Client: The target is the bacterial phosphocarrier protein HPr: MIKAPVTIVNKLGLHARAAAKLSAKANEFNSQIQVEKAGRVVDCKSIMSVMMLAASKGTELILHIDGDDAQDAHLALELLIQNRFDEPE

The starting design is a 68-residue minibinder: SSLSLEEREERLYPRLRRIFRRLFKEEMGFSEEEVEEEAEEAVEIVKKRGPAELSEQEAIVEEFEANN

In silico complex, binder last:
């Protein structure tokens, strides 16, 4: 079980395209992956649930990752977020 | 039990669009132009997922409308 903080750093936050990329990346792994904002925990593999977080730039989230590939999933998700979901800003 | 494509287009997706517009404007602070663009994108992404996530989408809409 990994429980790790991450911060949203792209300008538009977890808008539609960013949420799609996050959920798609999470779906590459077998681990159970949840993302938490201010105590609200949702399935990171659901784009709807991720968008409903409405996480803006600067928001601290907590990843909850449990499974055999949890460390690989954590690294991949952290890199995607830190790289601004491949957005220019 | 599950919604047909026509029922999704007529009833579900317009409600999701309204929810996304409200989230992007009120919670994420997007401009009116950004809200319209992002809500349209969000609904298109949901449509591409097909019926596989339909029960979750319905539950989200029902919960949002019950609280707003």
């Amino acid at each position: 079980m990994i429980k790790a903080p991450v911060t949203i750093v792209n300008k538009l936050g977890l808008h539609a395209r960013a949420a799609a990329k996050l959920s798609a990346k999470a779906n590459e792994f077998n681990s159970q992956i949840q993302v938490e904002k201010a105590g609200r925990v949702v399935d990171c593999k659901s784009i709807m649930s991720v968008m409903m977080l409405a996480a803006s730039k600067g928001t601290e989230l907590i990843l909850h990752i449990d499974g055999d590939d949890a460390q690989d999933a954590h690294l991949a998700l952290e890199l995607l977020i830190q790289n601004r979901f491949d957005e220019p800003e | 039990s599950s919604l047909s494509l026509e029922e999704r287009e007529e009833r579900l997706y317009p409600r999701l669009r309204r929810i996304f517009r409200r989230l992007f404007k009120e919670e994420m602070g997007f401009s009116e132009e950004e809200v319209e663009e992002e809500a349209e994108e969000a609904v298109e992404i949901v449509k591409k997922r097909g019926p596989a996530e339909l029960s979750e989408q319905e539950a989200i809409v029902e919960e949002f409308e019950a609280n707003n």

Where do they meet?

Consultant: Every structure and outcome here is computed, with no experimental check. The site includes the target's loop residues Leu12 to His15 and Ala54 to Ser56, and its helical residues Ala16, Arg17, Ile47, Met48, Met51 and Met52. The binder's three helices cover the methionines with nonpolar side chains, while its Glu38 and Glu41 meet target His15 and Arg17.

Client: Would a binder mutant with methionine 28 to valine, glutamate 38 to tyrosine and glutamate 41 to isoleucine bind less well than the start?

Consultant: Yes, far less well, the prediction says. Originally, Met28 rests against target Gly13, Leu14 and Ala54, Glu38 hydrogen-bonds to target His15, and Glu41 forms a salt bridge with target Arg17. The mutant cannot be placed reliably, so its contacts are unknown.

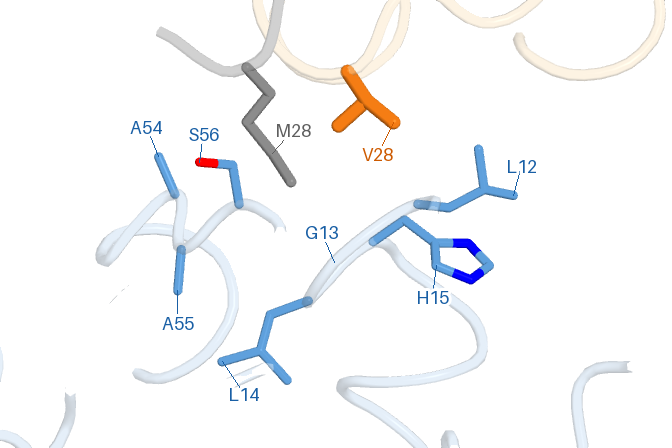
Methionine 28 to valine, with the old side chain gray, the new one orange, and target residues including Gly13, Leu14 and Ala54 blue. Dashes in these pictures mark polar contacts in a single prediction; the text goes by what most predictions agree on, which may be fewer bonds.

Client: What do glutamate 38 to asparagine, alanine 42 to lysine and isoleucine 45 to lysine do to the strength of the complex?

Consultant: They are predicted to weaken it greatly, leaving no dependable binding arrangement. On the binder's second helix, Ala42 normally touches target Met51, and Ile45 touches target Ala16 and Ile47. Long, charged lysines probably suit that nonpolar surface poorly, though replacing Glu38 may also contribute.

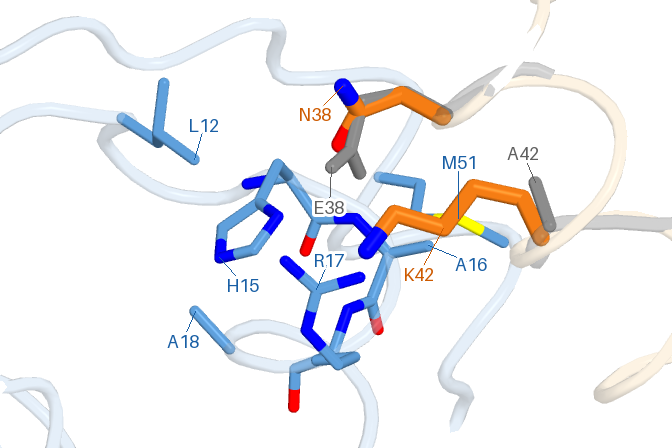
Glutamate 38 to asparagine and alanine 42 to lysine, laid onto the earlier pose near target His15, Ala16 and Met51.

Client: Does glutamate 38 to serine alone make the binder stickier?

Consultant: No, it is predicted to be less sticky. Glutamate lies against target His15 and hydrogen-bonds to it, whereas serine only grazes His15 and Ala16, apparently too short to keep the bond. Binder Glu41 also loses contact with target Ala16.

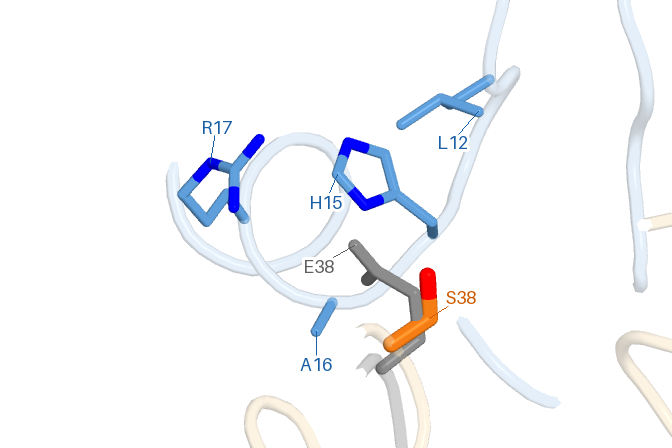
Glutamate 38 to serine, beside target His15 and Ala16.

Client: Would methionine 28 to tyrosine, glutamate 41 to lysine and arginine 49 to leucine leave it binding any differently?

Consultant: Yes, more weakly in the model. Tyr28 adds hydrogen bonds to the target backbone at Leu14, Met51 and Ala55, and Leu49 keeps arginine's contact with target Ile47. But Lys41 gives up the salt bridge to target Arg17, and binder Glu56 loses its bonds to target Ser46 and Ser49. The losses may outweigh the gains.

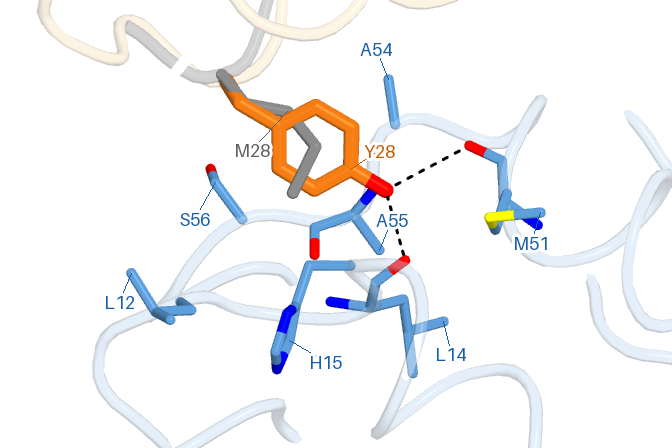
Methionine 28 to tyrosine, near target Leu14, Met51 and Ala55.

Client: Would a mutant with phenylalanine 20 to isoleucine, alanine 42 to aspartate and phenylalanine 64 to tyrosine bind less well?

Consultant: Yes, predicted binding falls sharply. Ile20 keeps target Met51 but loses Met48, while Tyr64 makes fuller contact with target Met52. Asp42 bonds to the backbone of target Ala16, yet puts a charge against nonpolar Met51, and binder Glu38 loses target His15. Those last two effects are plausible causes, though neither is isolated.

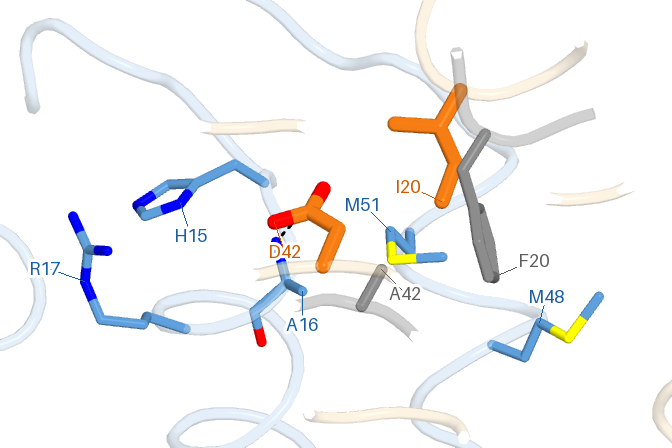
Alanine 42 to aspartate and phenylalanine 20 to isoleucine, near target Ala16, Met48 and Met51.

Client: What do methionine 28 to glutamate, glutamate 38 to threonine and isoleucine 45 to valine do to the complex?

Consultant: They greatly weaken it in the prediction, and no trustworthy pose emerges. Charge beside target Leu14 and Ala54 could hurt, as could shortening the side chains that reach target His15 and Ile47.

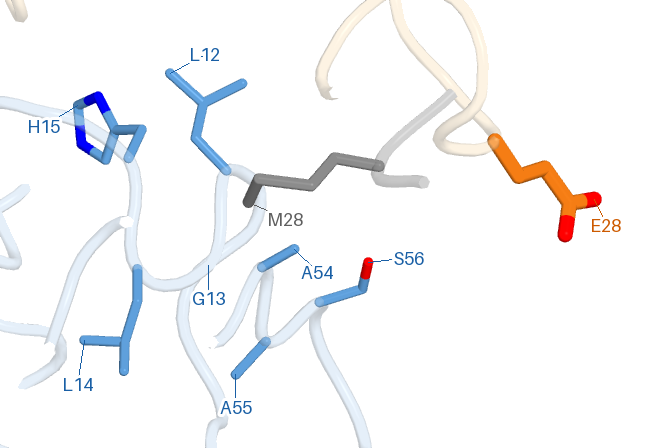
Methionine 28 to glutamate, laid onto the earlier pose near target Gly13, Leu14 and Ala54.

Client: Does isoleucine 45 to leucine make the binder stickier?

Consultant: Yes, it is predicted to be stickier, and becomes the running best. Leu45 keeps target Ala16 and Ile47 and also reaches Ala20. Binder Glu38 gains a hydrogen bond to the backbone of target Ala16, although binder Phe20 loses target Met48. Branching farther from the backbone seems to fit this patch better.

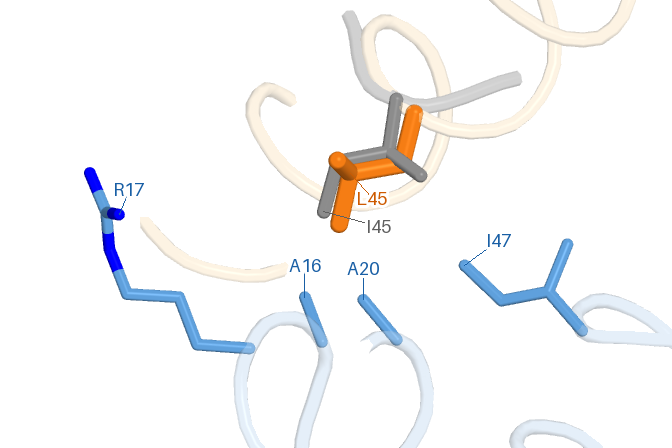
Isoleucine 45 to leucine, among target Ala16, Arg17, Ala20 and Ile47.

Client: With Leu45 carried forward, would serine 4 to threonine, arginine 15 to leucine and arginine 49 to glycine change binding?

Consultant: Yes, it is expected to be weaker. Positions 4 and 15 have no lasting target contact before or after. Gly49 loses arginine's contact with target Ile47 and may loosen the second helix. New contacts elsewhere, including a salt bridge from binder Glu38 to target Arg17, apparently fail to compensate.

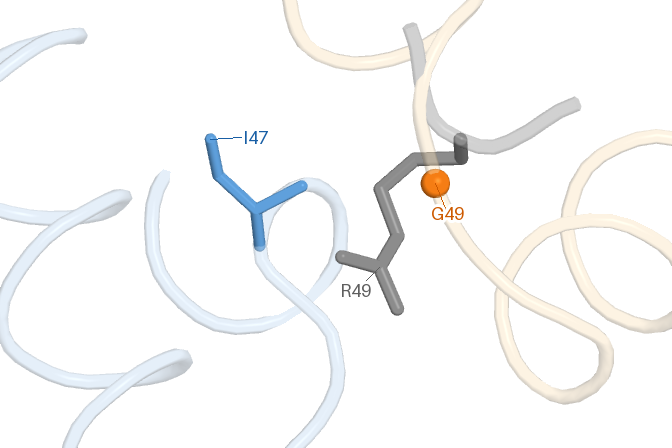
Arginine 49 to glycine, beside target Ile47.

Client: Would phenylalanine 20 to methionine, leucine 23 to glycine and methionine 28 to tryptophan bind less well than the running best?

Consultant: Yes, far less well as modelled. In this first helix, Met20 retains target Met51, but Gly23 loses target Met52. Trp28 trades target Gly13 for Ala55 and Ser56, while binder Phe30 loses target His15 and binder Glu38 its backbone bond. Both a gap at 23 and bulk at 28 could contribute.

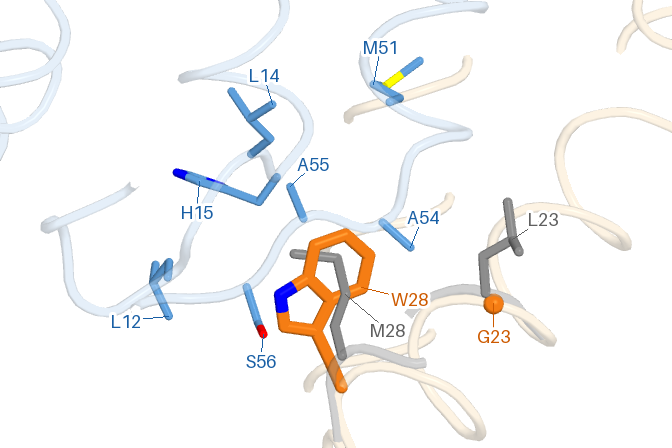
Methionine 28 to tryptophan and leucine 23 to glycine, near target Leu14, Met51 and Ala54.

Client: What does glutamate 41 to phenylalanine do to the strength of the complex?

Consultant: It weakens the predicted complex greatly. The ring still touches target Ala16 and Arg17 but cannot form the salt bridge. This mutant alone cannot separate lost charge from awkward shape.

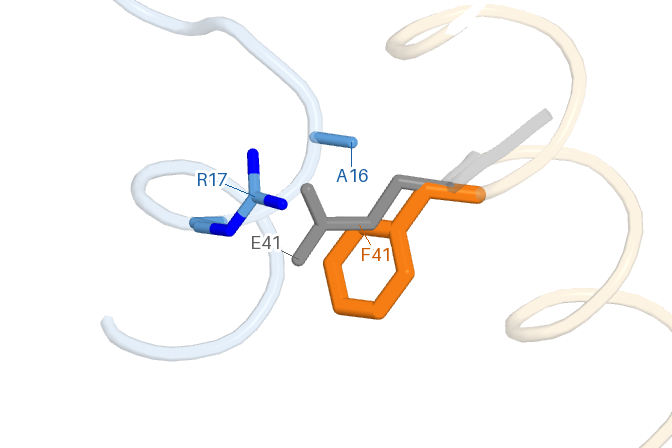
Glutamate 41 to phenylalanine, beside target Ala16 and Arg17.

Client: Does glutamate 41 to isoleucine make the binder stickier?

Consultant: No, about equally sticky by prediction, so it is not kept. Ile41 also touches target Ala16 and Arg17 without a salt bridge. The charge therefore looks replaceable, and phenylalanine's problem is more likely its bulky ring.

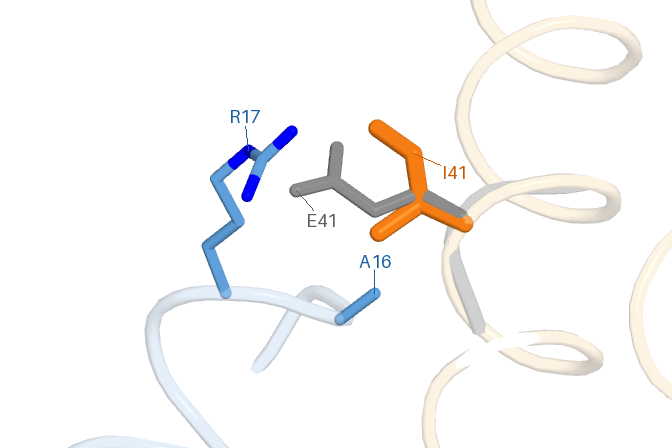
Glutamate 41 to isoleucine, beside target Ala16 and Arg17.

Client: Would glutamate 56 to aspartate leave it binding any differently?

Consultant: Yes, more weakly in the model. In the running best, this third-helix glutamate sits near the like charge of target Asp43. Aspartate has no persistent target contact, and the contacts do not explain the decline.

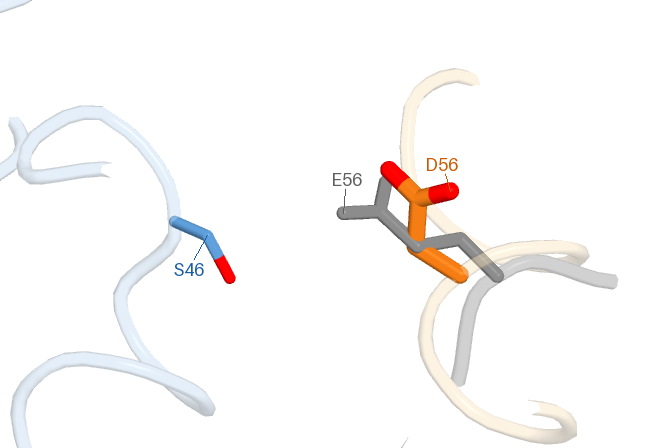
Glutamate 56 to aspartate, near target Ser46.

Client: Would the alanine 39 to valine mutant bind less well?

Consultant: Yes, less well, according to the prediction. Neither residue steadily touches the target, so contacts offer no explanation. Valine is less favorable in helices and might disturb the one carrying binder Glu38.

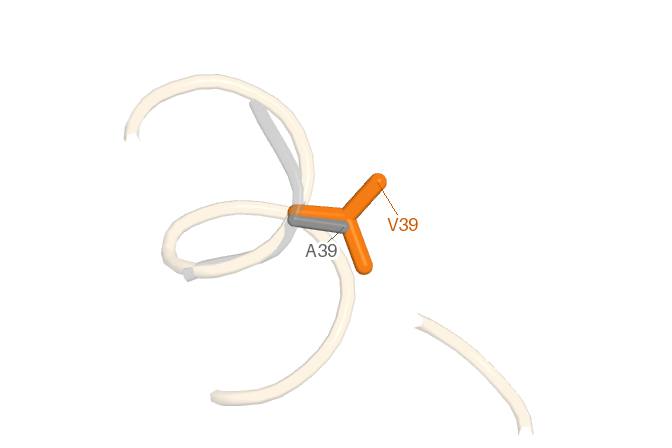
Alanine 39 to valine, with no target residue close enough to draw.

Client: What do phenylalanine 20 to leucine, glutamate 38 to serine and leucine 45 to methionine do to the complex?

Consultant: They are predicted to weaken it. Leu20 retains target Met51, and Met45 adds target Arg17 to leucine's contacts. Ser38, however, loses the hydrogen bonds to target His15 and Ala16. It is the likeliest cause, given its effect alone.

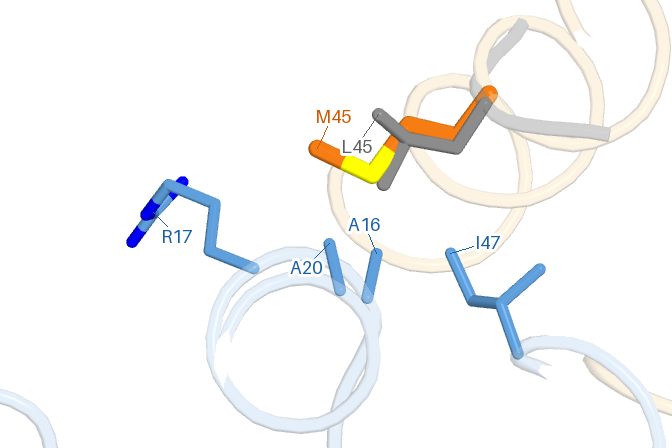
Leucine 45 to methionine, among target Ala16, Arg17, Ala20 and Ile47.

Client: Does glutamate 41 to histidine make the binder stickier?

Consultant: No, less sticky as computed. His41 stays against target Ala16 and Arg17 but lacks the salt bridge. Since isoleucine tolerates that loss, a flat ring again seems a poor substitute.

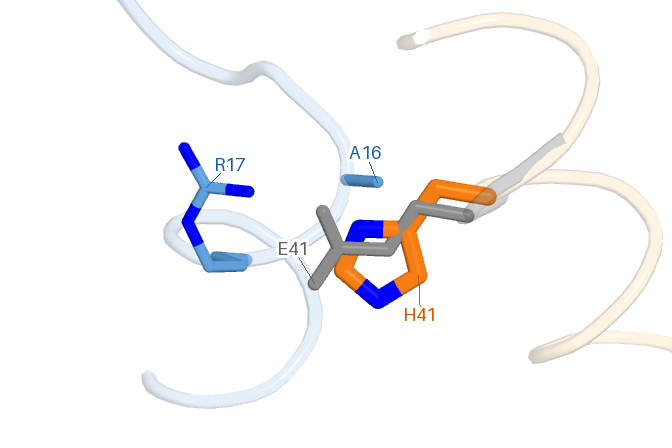
Glutamate 41 to histidine, beside target Ala16 and Arg17.

Client: Would phenylalanine 24 to tyrosine, glutamate 41 to isoleucine and glutamate 56 to lysine change binding?

Consultant: Yes, it is predicted to be stronger, and all three join Leu45 in the running best. Tyr24 brushes target His15, Ala16 and Met51, where phenylalanine has no stable contact. Ile41 keeps target Ala16 and Arg17. Lys56 has no steady partner but removes a negative charge near target Asp43. Isoleucine alone is neutral, which points toward Tyr24, Lys56 or the combination.

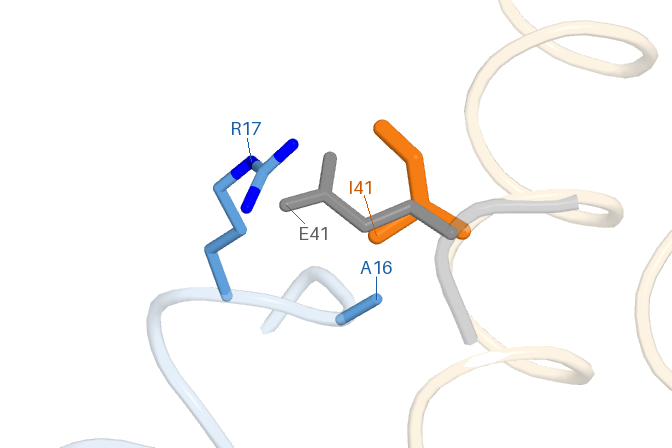
Glutamate 41 to isoleucine in this mutant, with target Ala16 and Arg17.

Client: Would glutamate 32 to proline bind less well than that running best?

Consultant: No, about as well in the prediction, and it is not kept. Neither residue holds onto the target. Proline is probably tolerated because it sits near the start of the second helix.

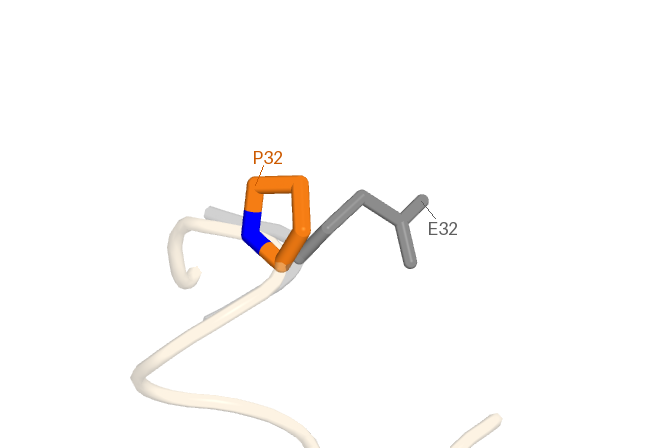
Glutamate 32 to proline, with no target residue close enough to draw.

Client: What does valine 35 to alanine do to the strength of the complex?

Consultant: Nothing notable is predicted, so valine stays. Neither side chain engages the target. Contacts appear elsewhere, including a hydrogen bond from binder Tyr24 to the backbone of target Ala16, without clear benefit.

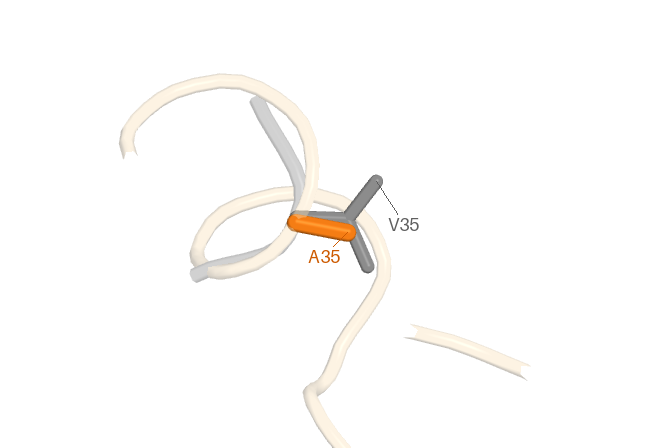
Valine 35 to alanine, with no target residue near enough to show.

Client: Do glutamate 34 to glutamine, serine 55 to proline and asparagine 68 to glutamine make the binder stickier?

Consultant: No, about equally sticky as modelled, and none is kept. Position 34 only skims target Leu12 either way, and the other two make no sustained target contact.

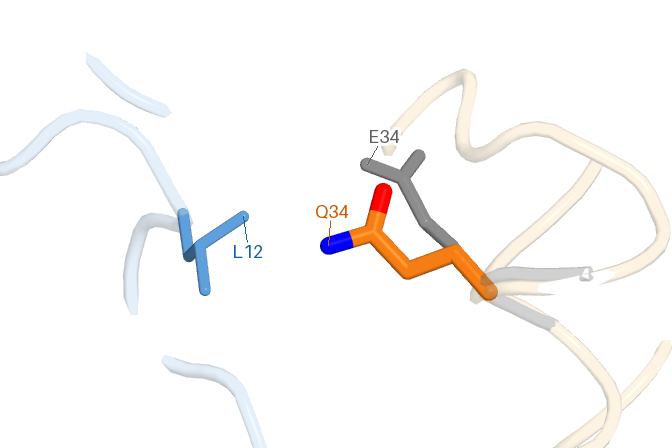
Glutamate 34 to glutamine, near target Leu12.

Client: Which design is best overall?

Consultant: The one carrying Tyr24, Ile41, Leu45 and Lys56: SSLSLEEREERLYPRLRRIFRRLYKEEMGFSEEEVEEEAEIAVELVKKRGPAELSKQEAIVEEFEANN

It is predicted to bind far better than the start, with a confidently modelled interface.

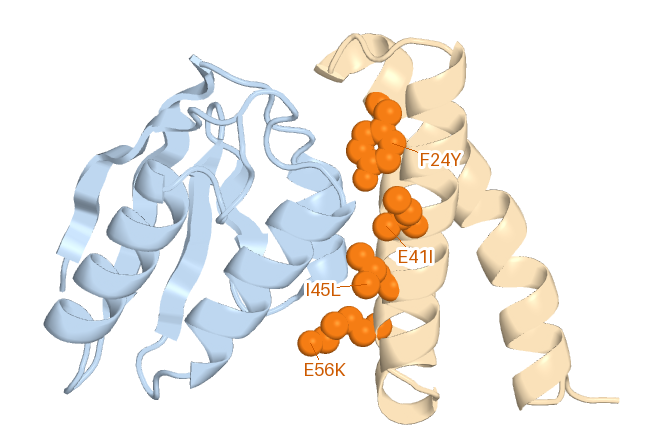
The whole final complex, with the target pale blue, the binder pale orange, and side chains that differ from the start as orange spheres.

Client: What does this target want from a binder?

Consultant: The predictions favor nonpolar cover over target Met48, Met51 and Met52, supplied by binder Leu16, Phe20, Leu23, Ala42, Val46, Ile60 and Phe64. Binder Met28 and Phe30 lie along the target's Leu12 to His15 loop, binder Glu27 pairs with target Lys37, and binder Arg49 rests on target Ile47.

Single mutations give the clearest guidance. On the binder, they favor glutamate at 38 to reach target His15, leucine at 45 against target Ala16 and Ile47, alanine over valine at 39, and isoleucine or glutamate over a ring at 41. Tyr24 and Lys56 are favored only as part of a combination, while aspartate at 56 is disfavored. With less certainty, because they come in groups, the predictions argue against charges at 28, 42 and 45, large rings at 28, and glycine at 23 or 49.